# Shaping a nanobody against Sle1_026

A tryptophan in a helix, a turn away from a glutamate and an aspartate, marks this site on the Streptomyces protein Sle1_026.

Target sequence: MANAPTRPPTYRSGRRPPKGHRRVPRPMRDRLLTAAQRLDEAGFPDSAADVRAVAAPGGWTMLRAKDTAEKSSGTNLPLTIDRDLRDALKEKADEFGVTLGSVVADGFRKVVAGEWLPPKLARSSTANKVVLNVRVDDDLRKQVDAIKDRLTREAGYRVTQSSIAIAWMAEDLGVDVATVDTEPAE

Starting nanobody: QVQLVESGGGLVQTGDSLRLSCAASGRTFSNYSMGWFRQAPGKERELVAAIRRFSGRTYYADFAKGRFTISRDNAKNMLYLRMSSLKPEDTAVYYCAAQEGGRSLRSPENVDYWGQGTQVTVSS

Predicted complex (target, then binder):
């Protein structure tokens, strides 16, 4: 069942707004603000904030600027991954309205905070591997590298940025993968 | 094994709000992805909302978006569903569900543990 929460609406006219900031007409702005209030009452505060942002002067332009800034962040982390797993992860990310890079960053933060230890994934019996590229903030990647030896001892297998990224994407997005039991060193 | 006990159901009117609770006991609560399912008479059990274990990522069925909020409190071993703007169509038995594996909780067959259910009836 593919009933993931959707991202807040984007402007969908197919036409770019006129030069300069376009203000939402007052009757439409009032309806949008009412919708945002209902979203707050229903327990969707992030969606409510997005709707309010669209109703504000320059809101459409601000949404586009945010998308551009996000794409220019981080450096490339290539992941060698089974093709079927890659496709499943992409499908789930689309359903949740997230990028795989943002999912990996969350996982890196979890391991740095000591809140999650990546399980060892069972090796695929097929040679059908592909490269999945994700972009992750450099400082966060350095933090993971600084603790890799400790993570390896705790996990009982060699832990890398790639193994963390793949295991966390499967975990967070709910893609079932086989794991191998390990014991911590010591 | 985990045991799940729902509470907070009842009879309410169209437009009302209601908060369901699910108390979990047994193994570590934080290792479970949790969800709410519902079943109306003559219909199949369907997902209402889910919350992913380690990330806390939430998922809502289309009918629940904008009206329902799932949340969890790992310190108290509690799962909640706040329902607002209730409609007669929301009348159903609501079930707490838990899953320990890495599978998606969106389908009933992936659920490892069910609660007994709590009735919600929304009158016109």
């Amino acid at each position: 069942m593919a009933n993931a929460p959707t991202r807040p609406p984007t402007y969908r006219s197919g036409r770019r707004p006129p030069k300069g900031h376009r203000r939402v007409p007052r009757p439409m702005r009032d309806r949008l603000l009412t919708a945002a209030q209902r979203l707050d009452e229903a327990g969707f505060p992030d969606s409510a904030a997005d709707v309010r942002a669209v109703a504000a002067p320059g809101g459409w332009t601000m949404l586009r600027a945010k998308d551009t800034a996000e794409k220019s962040s981080g450096t490339n982390l290539p992941l060698t991954i089974d093709r079927d797993l890659r496709d499943a992860l992409k499908e789930k990310a689309d359903e949740f309205g997230v990028t795989l890079g943002s999912v990996v960053a969350d996982g890196f933060r979890k391991v740095v905070a000591g809140e999650w230890l990546p399980p060892k994934l069972a090796r695929s019996s097929t040679a059908n591997k592909v490269v999945l590229n994700v972009r992750v903030d450099d400082d966060l990647r350095k933090q993971v590298d600084a603790i890799k030896d400790r993570l390896t001892r705790e996990a009982g297998y060699r832990v890398t940025q790639s193994s963390i990224a793949i295991a966390w994407m499967a975990e967070d997005l709910g893609v079932d993968v086989a794991t191998v039991d390990t014991e911590p060193a010591e | 094994q985990v045991q799940l006990v729902e509470s907070g159901g009842g009879l309410v009117q169209t437009g009302d709000s209601l908060r369901l609770s699910c108390a979990a006991s047994g193994r570590t609560f934080s290792n479970y992805s949790m969800g709410w399912f519902r079943q109306a008479p003559g219909k199949e059990r369907e997902l209402v909302a889910a919350i992913r274990r380690f990330s806390g990522r939430t998922y809502y069925a289309d009918f629940a978006k904008g009206r329902f909020t799932i949340s969890r409190d790992n310190a108290k071993n509690m799962l909640y569903l706040r329902m607002s703007s209730l409609k007669p169509e929301d009348t159903a038995v609501y079930y707490c569900a838990a899953q320990e594996g890495g599978r998606s909780l969106r389908s009933p067959e992936n659920v490892d543990y069910w609660g007994q259910g709590t009735q919600v009836t929304v009158s016109s």

Every structure here is a model, and every effect on binding is computed from those models rather than measured. Each trial is compared with the working design, the best so far. Numbering runs sequentially along each chain, not by an antibody scheme.

## S104→G

What happens when the binder's CDR3 residue S104, which grazes target G174, becomes glycine?

The variant ranks far worse and cannot be placed reliably on the target. So faint a contact does not explain this; glycine may loosen the loop.

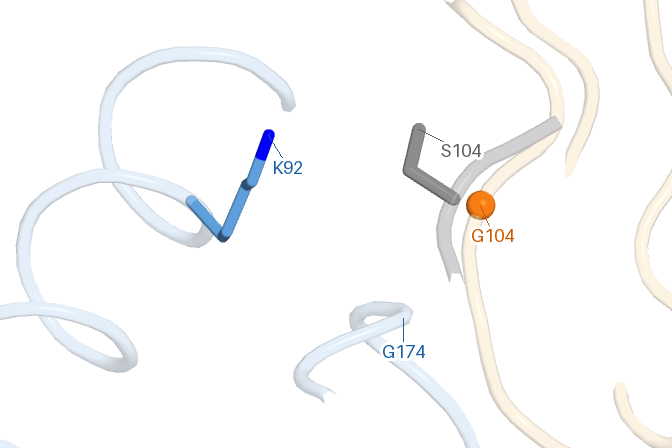
S104→G laid onto the earlier pose near target K92 and G174, with the old side chain gray, the new orange and target residues blue. In every panel, a dashed line is a polar contact in that particular model; the text counts only contacts that most of the models share.

## S30→R and F54→Y

S30 in CDR1 has no stable contact, while F54 in CDR2 rests against target W116, W168 and E171 and hydrogen-bonds through its backbone to K110. What do arginine and tyrosine bring, respectively?

Predicted affinity rises sharply, and both changes are kept. The pose shifts, R30 hydrogen-bonds to the backbone of target E115, and binder S55 settles against target D172. Y54 preserves the old contacts. The new bond plausibly helps, but neither change is tested alone.

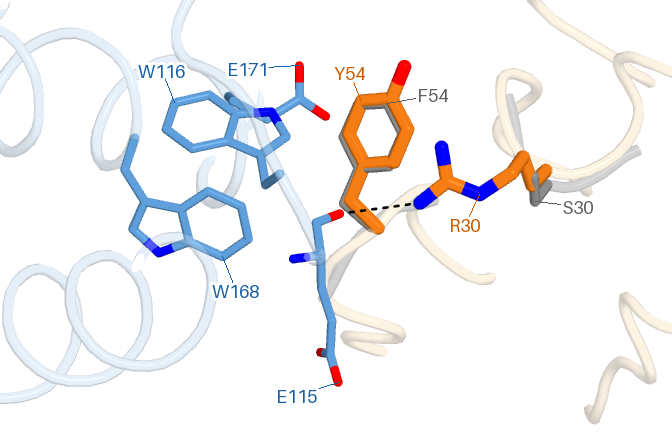
S30→R and F54→Y with target E115, W116, W168 and E171.

## E100→R

E100 in CDR3 has no lasting partner. What does reversing its charge do?

The variant ranks better and becomes the working design. R100 lies along the target's tail, hydrogen-bonding to the backbone of E183 and P184 and forming a salt bridge with E186. Binder R53 and Y113 also engage the tail. A positive side chain probably suits this acidic stretch.

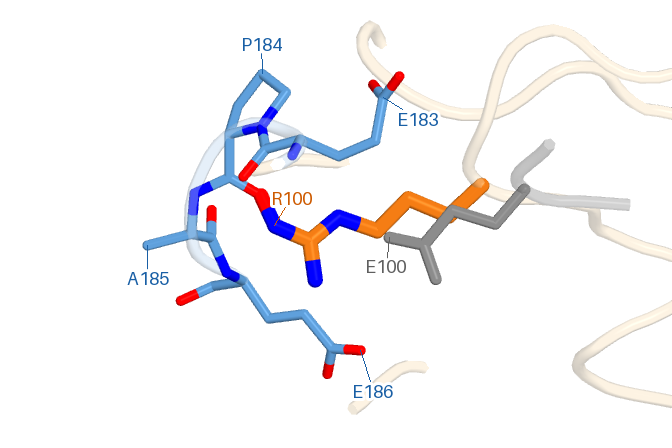
E100→R with target E183, P184, A185 and E186.

## S104→G, with R100 present

S104 still only brushes target G174. How does glycine fare in the updated design?

Predicted affinity falls. G104 holds no contact, and binder R100 stops packing against target E183, again suggesting that serine supports the loop's shape.

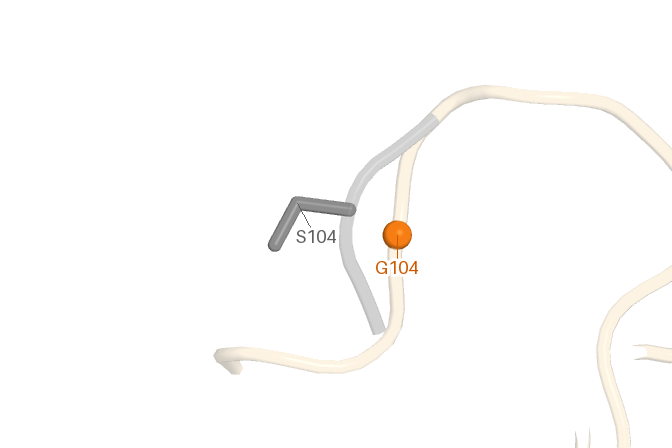
S104→G, with the old binder laid onto the new pose.

## G102→N

G102 in CDR3 skims target G174, V175 and E183. Does asparagine make a difference?

The ranking is about the same, so glycine stays. N102 approaches more residues, all faintly. Binder R103 gains packing against target D176 while binder Y113 loses its bond to target E186, perhaps an even trade.

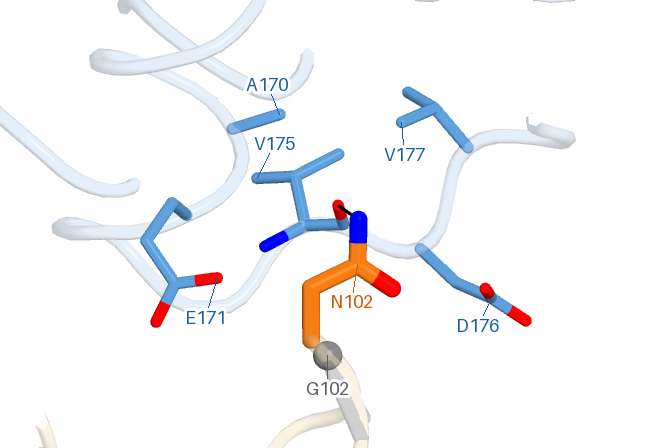
G102→N with target A170, E171, V175, D176 and V177.

## R30→Y and R106→E

R30 bonds to the backbone of target E115, and R106 in CDR3 pairs with target E95 while sitting near the like-charged K92. What follows from tyrosine at 30 and glutamate at 106?

Predicted affinity holds about level, and neither is kept. Y30 retains the backbone bond. E106 pairs with target K92 but lies near E95, apparently exchanging one repulsion for another.

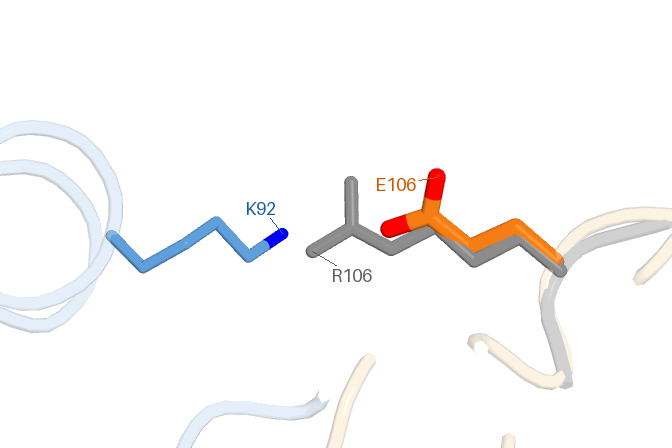
R106→E near target K92, with the old binder laid onto the new pose.

## T28→Y and S104→Y

T28 in CDR1 leans on target E186, and S104 grazes target G174. What if both become tyrosine?

The pair ranks worse. Y104 meets target F96, L173 and G174 and bonds to the backbone of D172, but Y28 loses the tail. That loss, or strain in CDR3, may outweigh the added contacts.

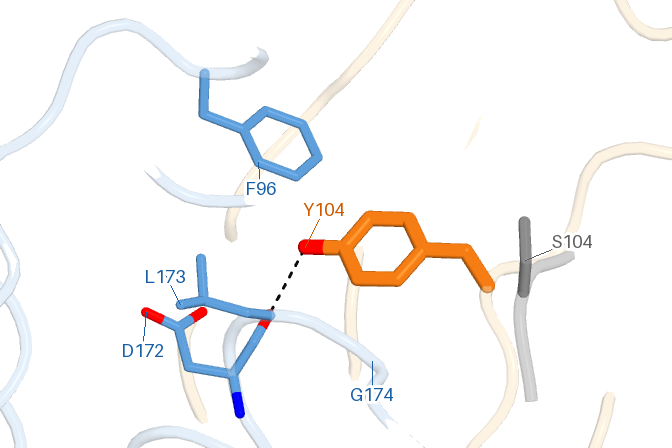
S104→Y with target F96, D172, L173 and G174, the old binder laid onto the new pose.

## R52→H

R52 in CDR2 holds target E171 by a salt bridge and a hydrogen bond to its backbone. How does histidine compare?

Predicted affinity falls steeply, and no dependable pose emerges. Shorter and mostly uncharged, histidine probably cannot reproduce that double hold.

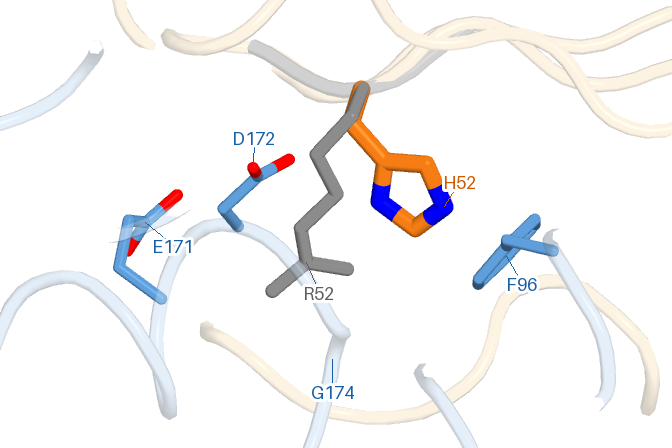
R52→H laid onto the earlier pose, with target F96, E171, D172 and G174.

## R100→K

R100 contacts the target's tail from E183 to E186. What happens with lysine, which carries the same charge?

It ranks worse. K100 keeps only the bond to the backbone of target P184. Charge alone seems insufficient: arginine's flat guanidinium group can donate hydrogen bonds in several directions while packing along a chain.

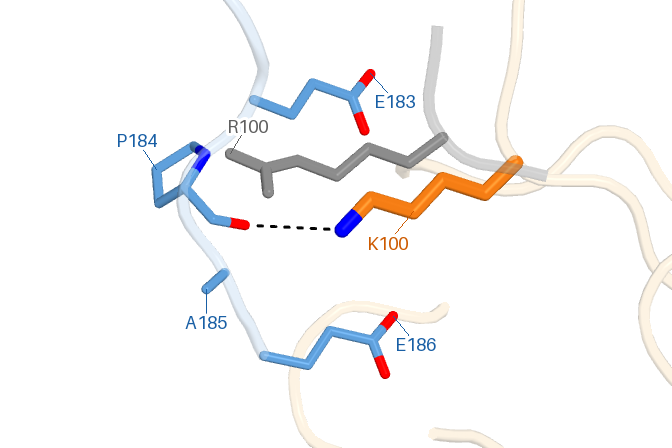
R100→K with target E183, P184, A185 and E186.

## Y113→R

Y113 in CDR3 hydrogen-bonds to target E186. What does arginine do here?

The ranking hardly moves, and tyrosine stays. R113 finds no regular partner, and binder R100 loses its packing against target E186. The tyrosine's bond appears dispensable.

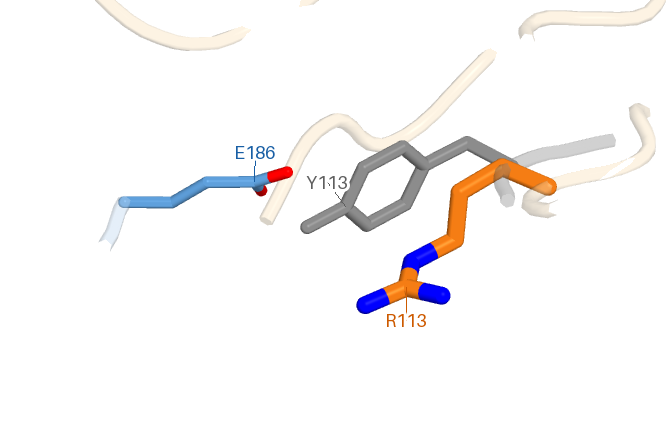
Y113→R with target E186.

## R100→Y

How does tyrosine fare in place of R100, with its salt bridge and backbone bonds to the target's tail?

Predicted affinity falls. Y100 merely rests against target E183, which gains a hydrogen bond from binder Y32 but loses its salt bridge with binder R53. Ring packing seems a poor substitute for arginine's polar network.

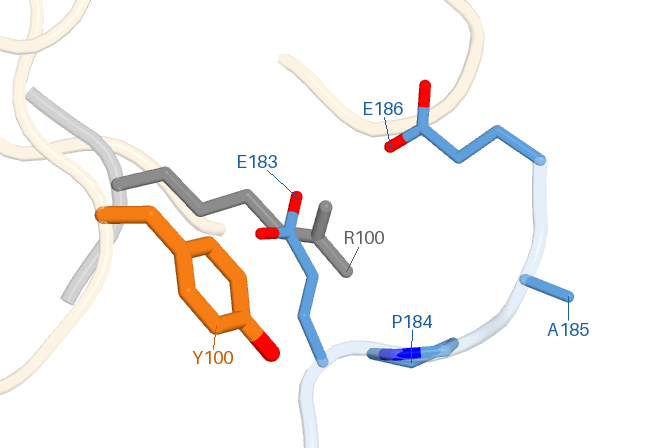
R100→Y with target E183, P184, A185 and E186.

## T28→D and N31→S

In CDR1, T28 touches target E186 and N31 touches target P184. What comes of aspartate and serine in their places?

The design ranks far worse. Both contacts vanish, the pose shifts, and binder R30, R53 and R100 lose interactions too. The acidic tail may repel aspartate, though serine's shorter reach could also matter.

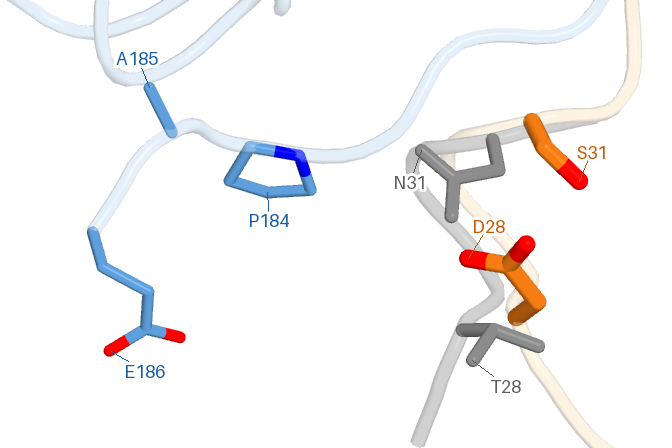
T28→D and N31→S with target P184, A185 and E186.

## Y54→E and Y113→D

Y54 sits against target W116, W168 and E171, while Y113 bonds to target E186. What if both turn acidic?

Predicted affinity falls sharply, leaving no trustworthy pose. Replacing a ring with a negative charge beside target E171 is the likelier cause, although D113 may contribute.

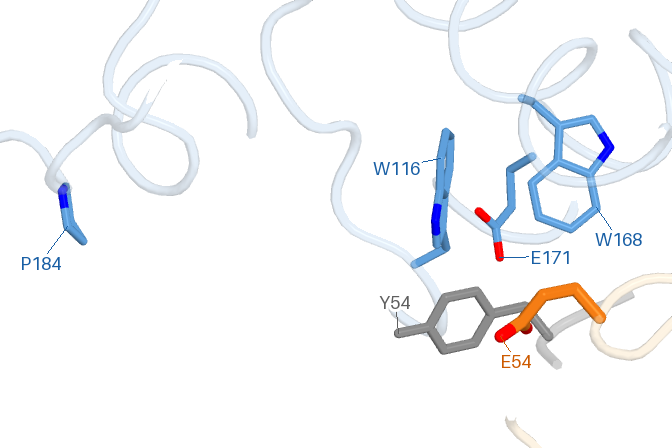
Y54→E with target W116, W168, E171 and P184.

## R100→L

R100 both packs along and bonds to the target's tail. How does nonpolar leucine do there?

It ranks far worse. L100 makes no lasting contact, and binder R53 and Y113 lose their links to the tail. Leucine probably offers these acidic residues nothing to hold.

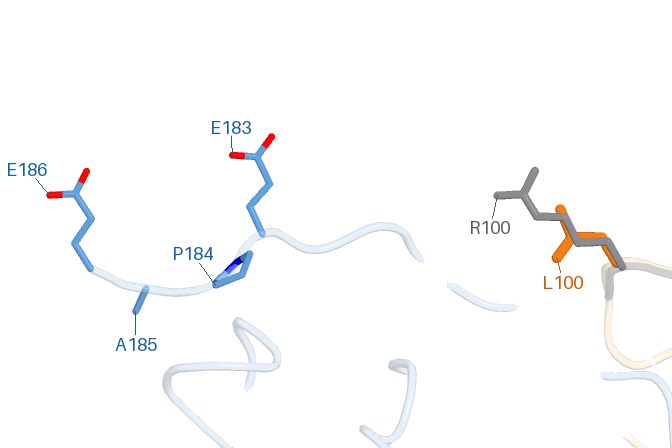
R100→L with target E183, P184, A185 and E186.

## R30→L

What happens when R30, hydrogen-bonded to the backbone of target E115, becomes leucine?

A large fall in predicted affinity follows. The bond disappears, as do the tail links of binder R53 and Y113. Since tyrosine kept the bond and was tolerated in a paired change, position 30 appears to need a long hydrogen-bond donor.

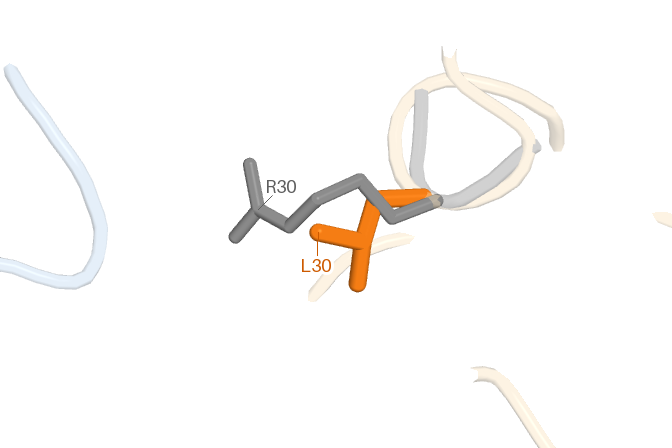
R30→L, with the old binder laid onto the new pose.

## Y113→N

What does the smaller asparagine do in place of Y113, a partner of target E186?

Predicted affinity is essentially unchanged, and the working design stands. N113 makes no stable contact; binder R103 gains packing against target D176 as binder R100 loses it at target E183. Again, position 113 seems to matter little.

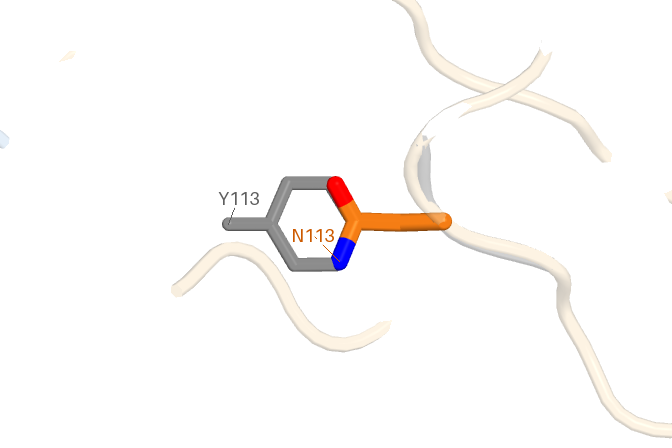
Y113→N, with the old binder laid onto the new pose.

## R106→I

R106 forms a salt bridge with target E95, close to the positive target K92. How does uncharged isoleucine compare?

It ranks better and is carried forward. I106 has no steady contact itself, but its neighbour L105 now nestles against target F96 and G174. Either charge at 106 meets a like charge, so a neutral residue may let the loop settle.

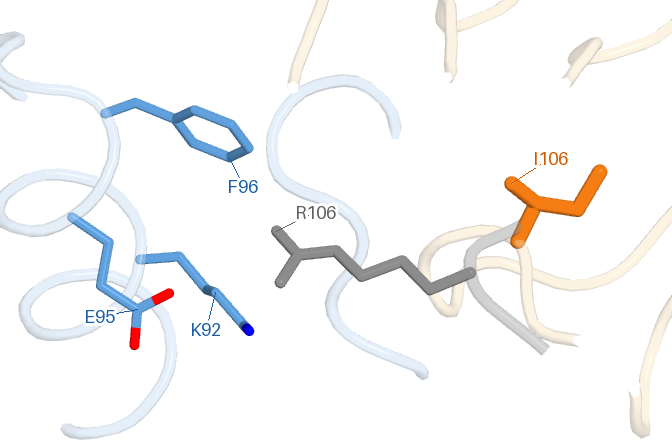
R106→I with target K92, E95 and F96.

## R103→K and S104→F

R103 in CDR3 shares a backbone hydrogen bond with target V175 and lies against D176 and V177, while S104 skims target G174 and D176. What do lysine and phenylalanine change?

Together they rank worse. K103 keeps only target D176. F104 reaches target F96, but binder Y59 and L105 lose their contacts there, suggesting that the ring displaces useful packing.

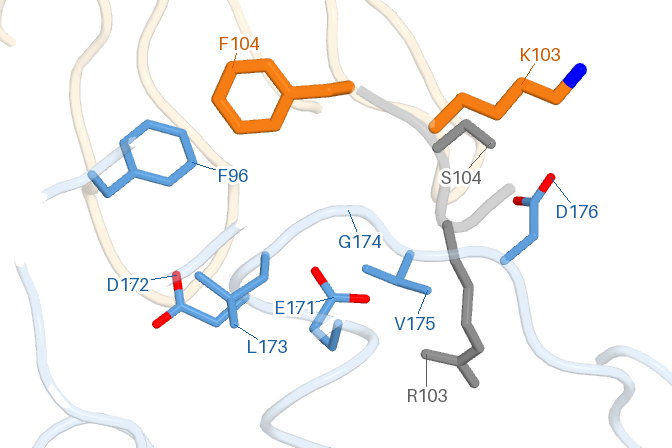
R103→K and S104→F with target F96 and E171 through D176.

## The resulting design

The best design carries S30→R, F54→Y, E100→R and R106→I, and it ranks far better than the start, with a confidently modelled interface.

Final sequence: QVQLVESGGGLVQTGDSLRLSCAASGRTFRNYSMGWFRQAPGKERELVAAIRRYSGRTYYADFAKGRFTISRDNAKNMLYLRMSSLKPEDTAVYYCAAQRGGRSLISPENVDYWGQGTQVTVSS

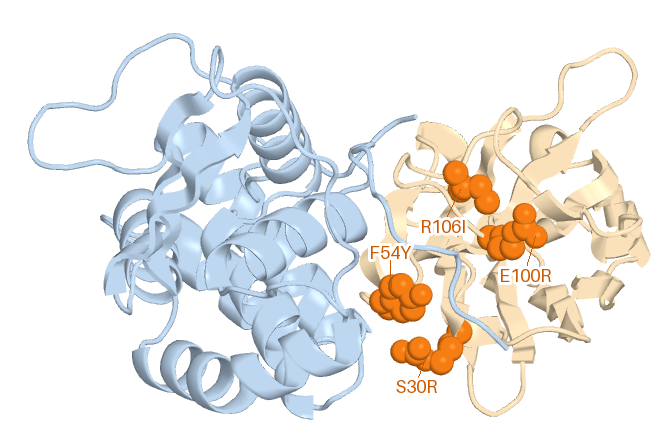
The final complex, with the target pale blue, the binder pale orange and the changed side chains as orange spheres.

## What this target wants

The predictions favor a binder whose CDR2 complements an acidic, aromatic patch. Arginines at 52, 53 and 57 pair with target E171 and D172, and a ring at 54 lies against target W116 and W168. Binder Y59 and L105 cover target F96, while binder R103 follows target V175 to V177.

They also favor a long hydrogen-bond donor at binder position 30, an uncharged residue such as isoleucine at 106, and keeping T28 and N31 against the target's tail. Arginine ranks best of the residues tried at 100, although its tail contacts are not evident in the final model and so remain uncertain. Position 113 tolerates arginine or asparagine.

The predictions disfavor histidine at 52, leucine at 30 or 100, and glycine at 104. On the evidence of paired changes only, they also argue against bulky rings at 104 and new negative charges facing the target's glutamates.